# Reading a nanobody interface, swap by swap

The target is a PadR family transcriptional regulator from an unclassified Nocardioides, possibly a single domain of it: MERVSTSLLKVGTALLASPHSVHWGYELSRSTGVRAGTMYPILGRMLDSGWLHDGWEEPGSNGGRPPRRYYRLTEVGIAELTSLLAARSVPRSNGVKSARPQVGRA

The starting binder is a nanobody: QVQLVESGGGLAKPGGSLRLSCVATGTLASINGMGWYRQAPGKDRELVAEILSTGFTNYADSVKGRFTISRDDAKNAVYLQMSDLKSEDTAVYYCNIADFLSTGSGYRIYNYWGQGTRVTVSS

The site on the target includes helical Tyr26, Glu27 and Arg30, strand residues Trp56, Tyr70 and Arg72, and loops carrying Val22, Trp24, Glu57, Glu58 and Ser61. Numbering is sequential along each chain, with no antibody scheme. Below, residues belong to the binder unless marked as the target's.

All structures and effects on binding come from computer prediction, not laboratory measurement. Each candidate is made from, and compared with, the best design so far, called the parent.

## Candidate 1

In CDR2, Glu50 packs against and hydrogen-bonds to target Tyr26, and Asn58 hydrogen-bonds to target Arg30. In CDR3, Asn111 hydrogen-bonds to target Glu57, Ser61 and Asn62. Do p.Glu50Tyr, p.Asn58Thr and p.Asn111Leu give better affinity than the parent has?

Prediction: No, far poorer affinity. No reliable pose emerges. Leucine cannot make asparagine's side-chain hydrogen bonds, but any of the swaps could be responsible.

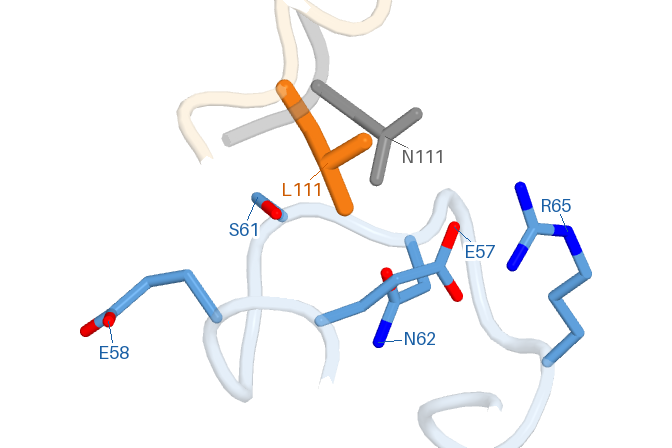
Swap p.Asn111Leu laid onto the parent's pose, with the old side chain gray, the new one orange, and target Glu57, Ser61 and Asn62 blue. Only one of the repeated predictions is pictured each time, with dashes for its possible hydrogen bonds; the text follows the consensus of the predictions, so the two can differ.

## Candidate 2

Arg108 in CDR3 rests against target Glu58 and forms a salt bridge with it. Is p.Arg108Lys likely to hurt the interaction?

Prediction: No, it probably stays about the same. Lysine keeps both contacts, suggesting that either long, positive side chain serves. The parent stays.

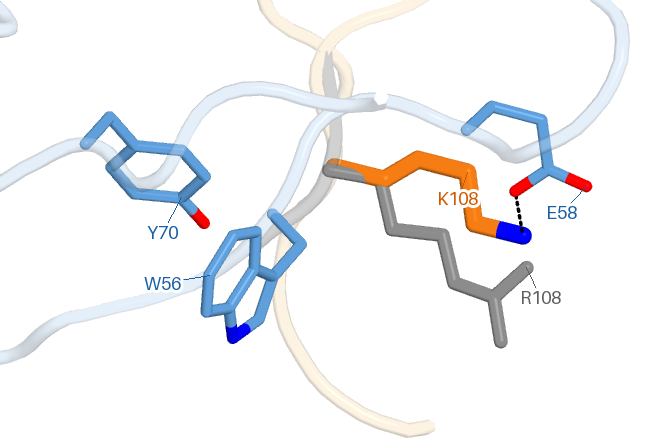
Swap p.Arg108Lys near target Trp56, Glu58 and Tyr70.

## Candidate 3

Tyr110 in CDR3 lies against target Glu58 and Ser61. Does p.Tyr110Arg compromise binding?

Prediction: It doesn't; it strengthens it. Arginine gives up the packing on target Ser61 but keeps that on target Glu58 and adds a salt bridge to it. A positive charge likely suits this acidic loop better than a neutral ring. This candidate becomes the parent.

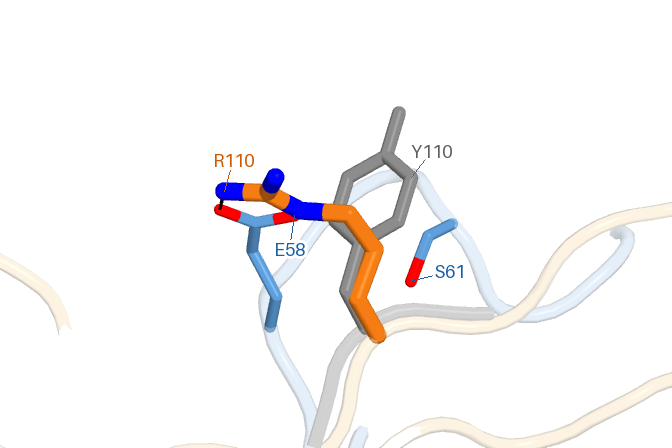
Swap p.Tyr110Arg beside target Glu58 and Ser61.

## Candidate 4

Asn32 in CDR1 hydrogen-bonds to target Val22 and Trp24. In CDR2, Thr57 grazes target Arg30, and Asn58 hydrogen-bonds to it. Do p.Asn32Ser, p.Thr57Ile and p.Asn58Asp improve complementarity?

Prediction: Yes, binding improves. Ser32 loses the hydrogen bonds but still touches target Val22, Ile57 makes no lasting contact, and Asp58 forms a salt bridge with target Arg30. The charge pair is a tempting explanation, but no swap is isolated here. All three carry forward into the new parent.

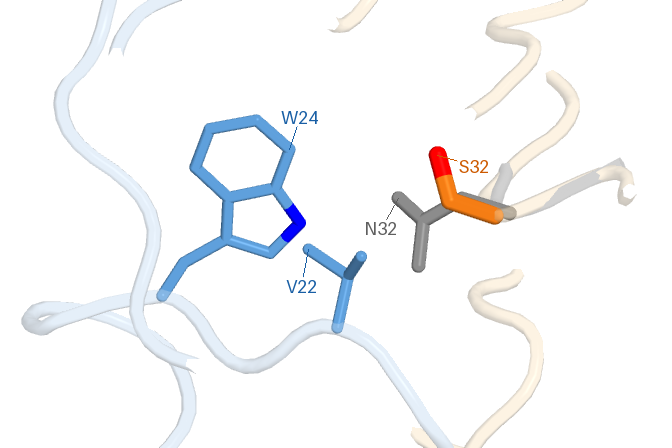
Swap p.Asn32Ser beside target Val22 and Trp24.

## Candidate 5

In CDR2, Leu52 touches target Glu27, Ser53 brushes target Ser21 and Val22, and Phe56 lies against target Tyr26, Glu27 and Arg30. What is the verdict on p.Leu52Phe, p.Ser53Gly and p.Phe56Trp?

Prediction: Unfavorable; binding goes down. Phe52 reaches target Trp24, Tyr26 and Glu27, while the new Trp56 trades target Tyr26 for target Ser31. The added contacts do not explain the drop; larger rings may fit awkwardly, or glycine may loosen the loop.

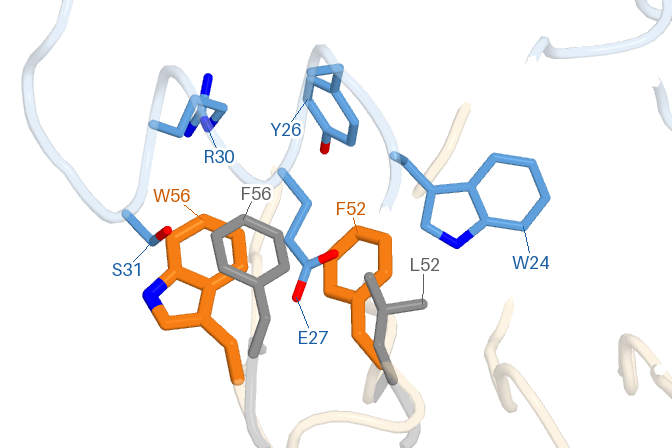
Swaps p.Phe56Trp and p.Leu52Phe near target Trp24, Tyr26, Glu27 and Arg30.

## Candidate 6

Thr54 in CDR2 touches target Ser18 and hydrogen-bonds to target Glu27. Arg108 rests on target Glu58, and Asn111 bonds to target Glu57, Ser61 and Asn62. Do p.Thr54Ser, p.Arg108Gly and p.Asn111Arg raise affinity?

Prediction: No, affinity is poorer. Ser54 keeps its bond to target Glu27, but Gly108 leaves target Glu58. Arg111 pairs with target Glu57, yet loses target Asn62 and sits near positive target Arg68. Repulsion and lost contacts may outweigh the new salt bridge.

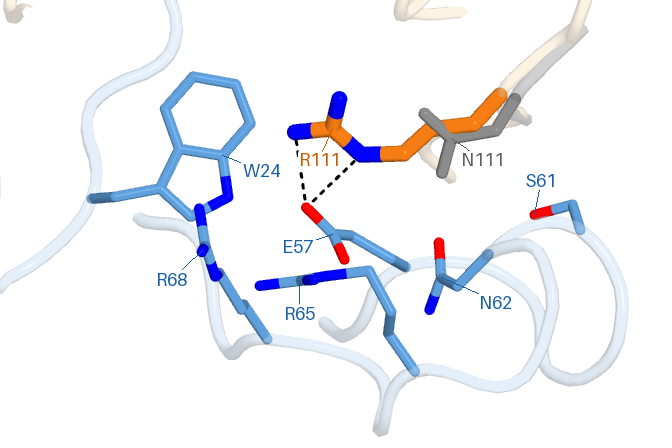
Swap p.Asn111Arg among target Glu57, Ser61, Asn62 and Arg68.

## Candidate 7

Leu52 touches target Glu27, Asp58 pairs with target Arg30, and the backbone of CDR3's Tyr107 hydrogen-bonds to target Tyr70. Are p.Leu52Phe, p.Asp58Tyr and p.Tyr107Phe likely to hurt the interaction?

Prediction: Yes, they likely hurt it badly. Phe52 moves to target Trp24 and Tyr58 to target Tyr26. Phe107 packs broadly, including on target Tyr70 and Arg72, but loses its backbone bond. Phe100 also loses target Tyr70, so the new packing may displace more useful contacts.

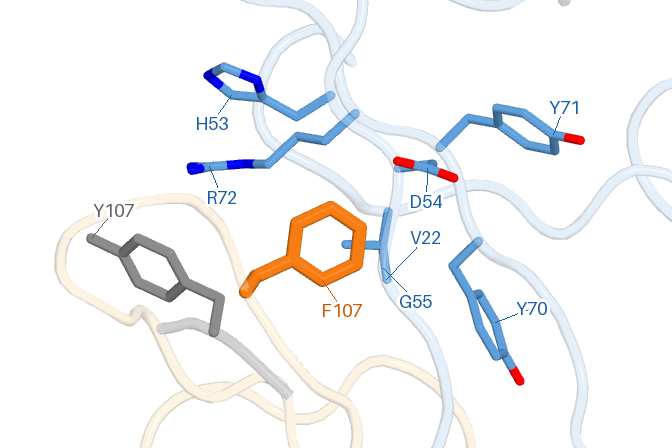
Swap p.Tyr107Phe near target Val22, Tyr70, Tyr71 and Arg72.

## Candidate 8

Asp58 pairs with target Arg30, and Arg108 touches target Glu58. Phe100 in CDR3 nestles against target Val22, Tyr70 and Arg72. Do p.Asp58Glu, p.Phe100Pro and p.Arg108Lys compromise binding?

Prediction: Yes, severely. The binder's Glu58 keeps the salt bridge and Lys108 bonds through its backbone to target Tyr70, but Pro100 only skims target Val22. Since Lys108 is tolerated in candidate 2, the missing aromatic ring is the leading suspect.

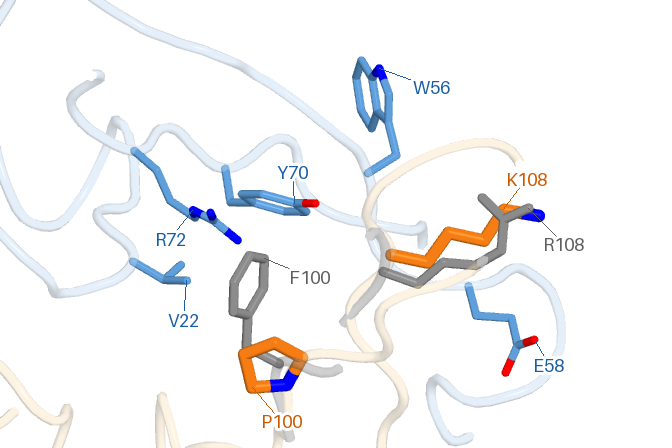
Swaps p.Phe100Pro and p.Arg108Lys near target Val22, Glu58, Tyr70 and Arg72.

## Candidate 9

Leu52 touches target Glu27, and Phe100 covers target Val22, Tyr70 and Arg72. Ile109 in CDR3 packs against target Val22, Trp24, Glu57 and Tyr70, and pairs backbones with target Glu58. Do p.Leu52Pro, p.Phe100Val and p.Ile109Ser improve complementarity?

Prediction: No, binding worsens greatly. The model finds no dependable pose. Shrinking both CDR3 side chains plausibly strips the hydrophobic center, though proline could also distort CDR2.

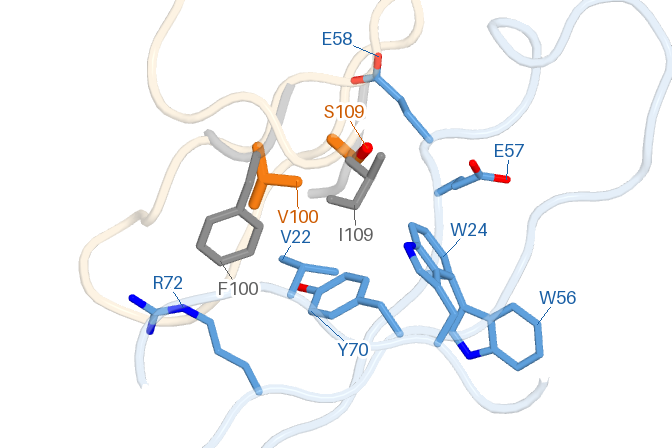
Swaps p.Ile109Ser and p.Phe100Val laid onto the parent's pose, near target Val22, Trp24 and Tyr70.

## Candidate 10

Asp58 forms a salt bridge with target Arg30. What verdict does p.Asp58Gly earn?

Prediction: Neutral; binding is roughly flat, and the parent stays. Glycine makes no steady contact, and Thr54 loses its bond to target Glu27. The salt bridge apparently adds little, which cautions against crediting it for candidate 4.

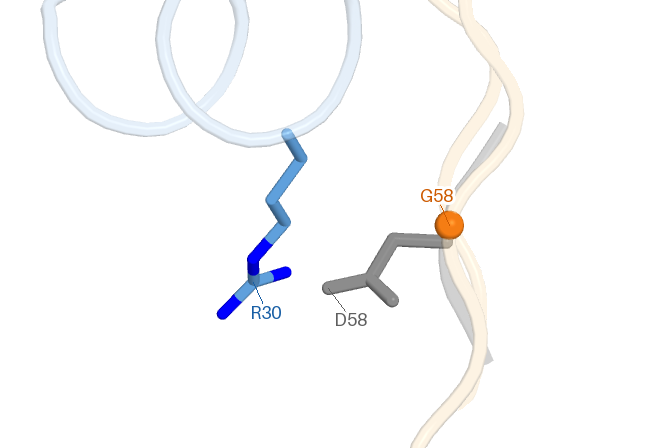
Swap p.Asp58Gly opposite target Arg30.

## Candidate 11

Phe100 and Ile109 both pack against target Val22 and Tyr70, while Arg108 touches target Glu58. Do p.Phe100Tyr, p.Arg108His and p.Ile109Arg give better affinity?

Prediction: No, much poorer affinity, with no trustworthy pose. Forcing a long, charged arginine into isoleucine's largely hydrophobic seat is a plausible cause, though the other swaps may contribute.

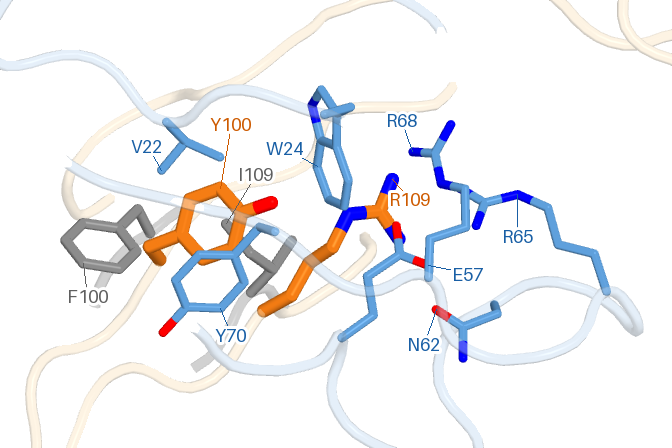
Swaps p.Ile109Arg and p.Phe100Tyr laid onto the parent's pose, near target Val22, Trp24, Glu57 and Tyr70.

## Candidate 12

Ser53 brushes target Ser21 and Val22, Phe100 covers target Val22, Tyr70 and Arg72, and Asn111 bonds to target Glu57, Ser61 and Asn62. Would p.Ser53Ala, p.Phe100Ser and p.Asn111Ser hurt the interaction?

Prediction: Yes, probably a great deal. Ala53 only grazes target Ser21, Ser100 target Val22, and Ser111 target Arg65. Serine seems too short to replace either the ring's packing or the amide's hydrogen bonds.

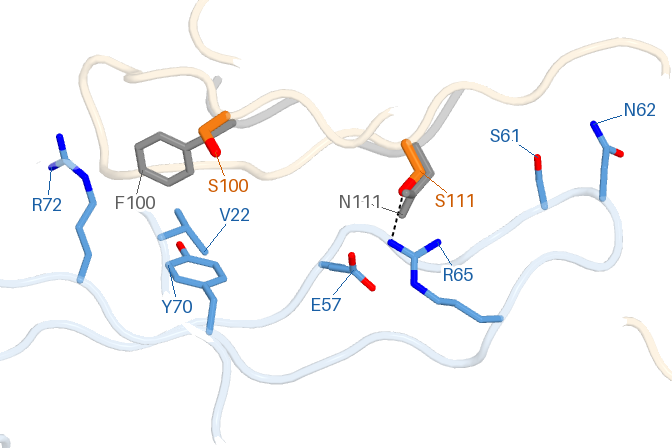
Swaps p.Asn111Ser and p.Phe100Ser near target Val22, Glu57, Asn62 and Tyr70.

## Candidate 13

Phe100 spans target Val22, Tyr70 and Arg72. Does p.Phe100Thr compromise binding?

Prediction: Yes, binding is compromised. Threonine reaches only target Val22, and a new contact between Tyr107 and target Arg72 does not make up the loss. This lone swap suggests that the patch needs the broad surface of a ring.

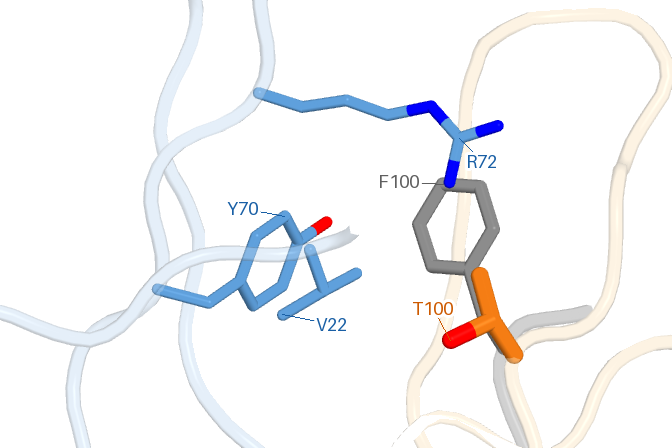
Swap p.Phe100Thr beside target Val22, Tyr70 and Arg72.

## Candidate 14

In this parent, Glu50 hydrogen-bonds to target Tyr26 and pairs with target Arg68. Leu52 touches target Glu27, and Tyr107's backbone bonds to target Tyr70. Do p.Glu50Gln, p.Leu52Met and p.Tyr107Pro improve complementarity?

Prediction: No, binding worsens. Met52 adds packing on target Trp24, and Pro107 keeps the backbone bond. Gln50 still touches target Tyr26 but loses both polar links, so the missing negative charge may matter, though it is not tested alone.

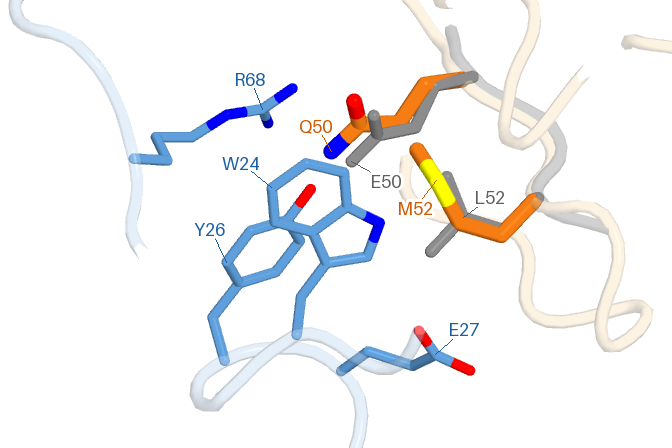
Swaps p.Leu52Met and p.Glu50Gln near target Trp24, Tyr26, Glu27 and Arg68.

## Candidate 15

Thr54 hydrogen-bonds to target Glu27, Ile109 pairs backbones with target Glu58, and Arg110 forms a salt bridge with that same residue. What is the verdict on p.Thr54Arg, p.Ile109Val and p.Arg110Asn?

Prediction: Very unfavorable; binding falls steeply. The binder shifts on the target. Arg54 pairs with target Glu27, but Val109 leaves target Val22 and Trp24 and moves its backbone bond to target Trp56, while Asn110 holds no steady contact. The altered CDR3 register probably costs more than Arg54 gains.

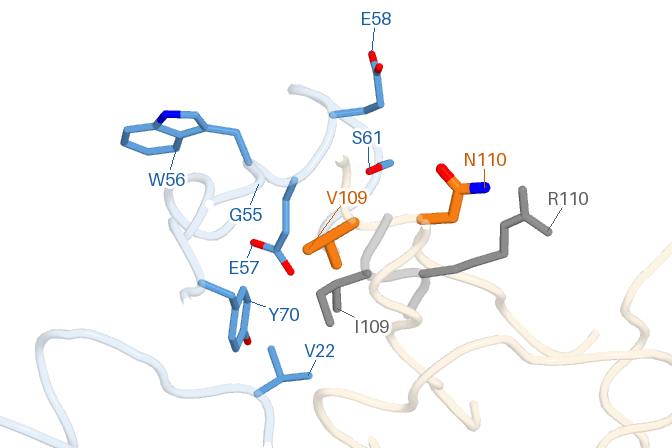
Swaps p.Ile109Val and p.Arg110Asn near target Val22, Trp56, Glu57 and Glu58.

## Candidate 16

Asp58 pairs with target Arg30, Arg110 pairs with target Glu58, and Asn111 bonds to target Glu57, Ser61 and Asn62. Do p.Asp58Ser, p.Arg110Met and p.Asn111Ser raise affinity?

Prediction: No, affinity is far poorer. Ser58 hydrogen-bonds to target Arg30, Met110 keeps packing without the salt bridge, and Ser111 makes only glancing contacts. Framework Trp113 also loses target Ser61, Asn62 and Gly63, suggesting a weakened hold on that whole loop.

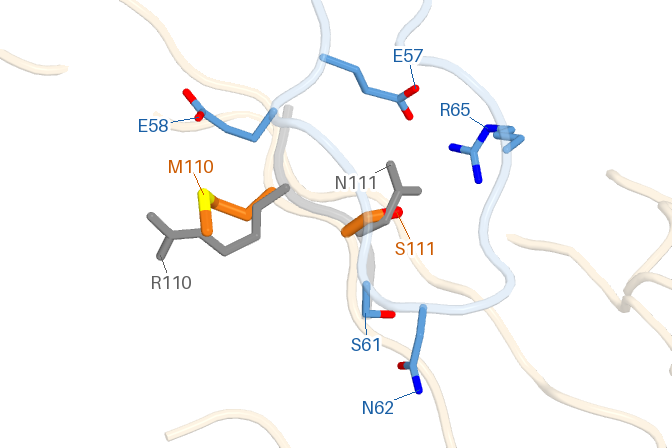
Swaps p.Asn111Ser and p.Arg110Met beside target Glu57, Glu58, Ser61 and Asn62.

## Candidate 17

Ile109 sits among target Val22, Trp24, Glu57 and Tyr70, its backbone bonded to that of target Glu58. Is p.Ile109Phe likely to hurt the interaction?

Prediction: Yes, it likely hurts it severely. Phenylalanine retains only target Trp24 and Glu57, the backbone bond disappears, and neighboring Tyr107 and Arg108 lose contacts too. Hydrophobicity alone appears insufficient: this position seems to need isoleucine's size and shape.

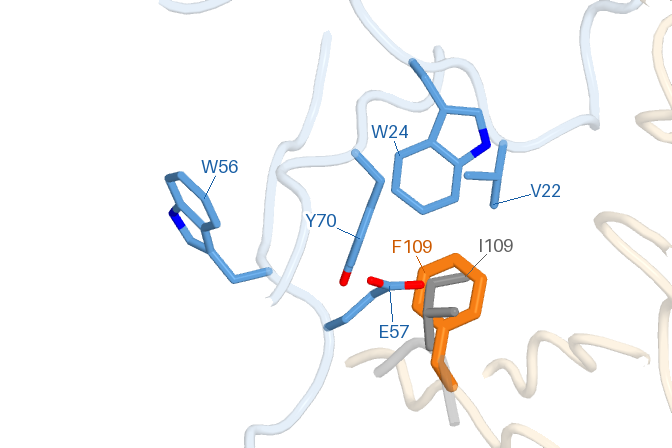
Swap p.Ile109Phe among target Val22, Trp24, Glu57 and Tyr70.

## Candidate 18

Phe56 lies across target Tyr26, Glu27 and Arg30. Does p.Phe56Glu compromise binding?

Prediction: Yes, binding weakens. Glutamate touches target Glu27 and Ser31 but forms no salt bridge with target Arg30, and Thr54 loses its hydrogen bond. The helix likely prefers a fitting ring to an acid placed beside its own.

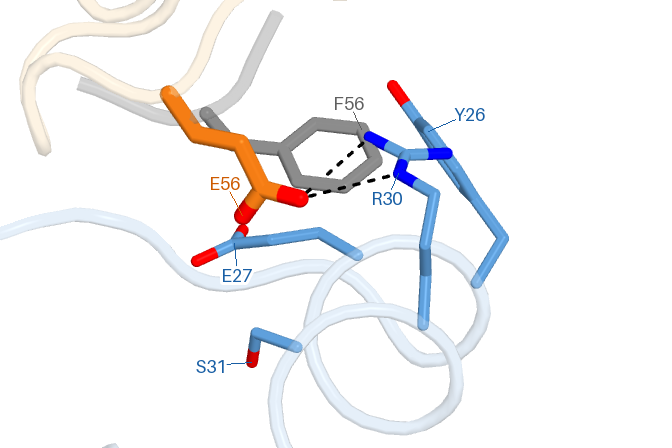
Swap p.Phe56Glu against target Tyr26, Glu27, Arg30 and Ser31.

## Candidate 19

Asp58 is paired with target Arg30. Does p.Asp58Ser improve complementarity?

Prediction: No, binding is essentially unchanged, and the parent stays. Serine scarcely reaches target Arg30, while Arg108 regains its salt bridge with target Glu58. As with glycine, the charge seems dispensable, which points to the CDR3 swaps as the problem in candidate 16.

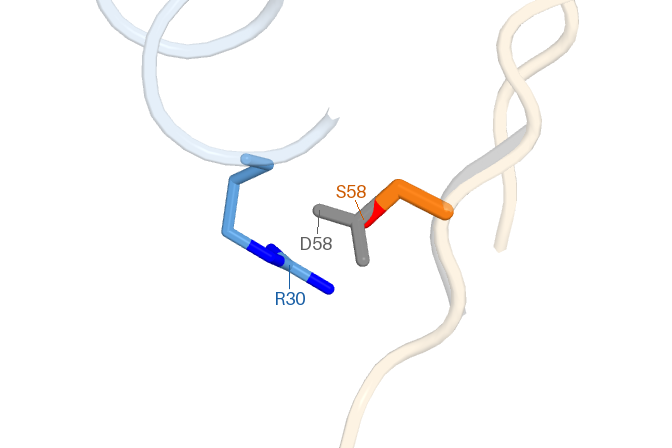
Swap p.Asp58Ser opposite target Arg30.

## The best design

Candidate 4 is the best overall, carrying p.Asn32Ser, p.Thr57Ile, p.Asn58Asp and p.Tyr110Arg. Its interface is modelled with confidence, and it is predicted to bind far better than the starting nanobody.

Final sequence: QVQLVESGGGLAKPGGSLRLSCVATGTLASISGMGWYRQAPGKDRELVAEILSTGFIDYADSVKGRFTISRDDAKNAVYLQMSDLKSEDTAVYYCNIADFLSTGSGYRIRNYWGQGTRVTVSS

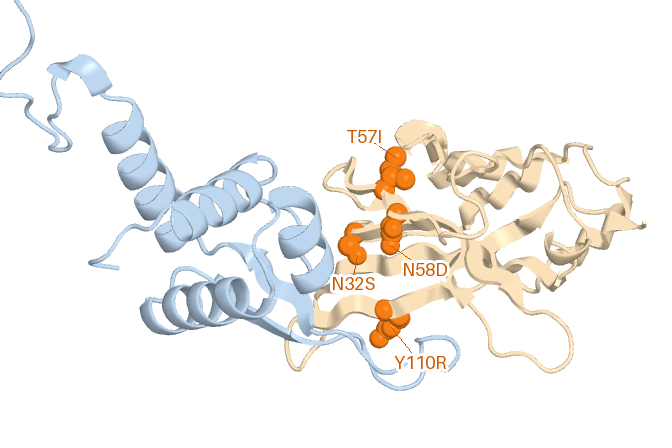
The whole final complex, with the target pale blue, the binder pale orange, and side chains that differ from the start as orange spheres.

## What this target wants

The predictions favor a close-fitting hydrophobic center. Ile109 sits against target Val22, Trp24 and Tyr70 while pairing backbones with target Glu58. The rings of Phe100, over target Val22, Tyr70 and Arg72, and Phe56, on the target helix, complete the packing. Single swaps support all three.

Around that center, they favor a positive Arg110 facing target Glu58, with arginine or lysine at 108. Asn111's amide and Glu50's acid also look worth keeping, though they change only alongside other swaps. Position 58 tolerates aspartate, glycine or serine.

The predictions argue against shrinking Phe100, putting a ring at 109 or an acid at 56, and trading the CDR3 backbone bonds for extra packing or a new salt bridge.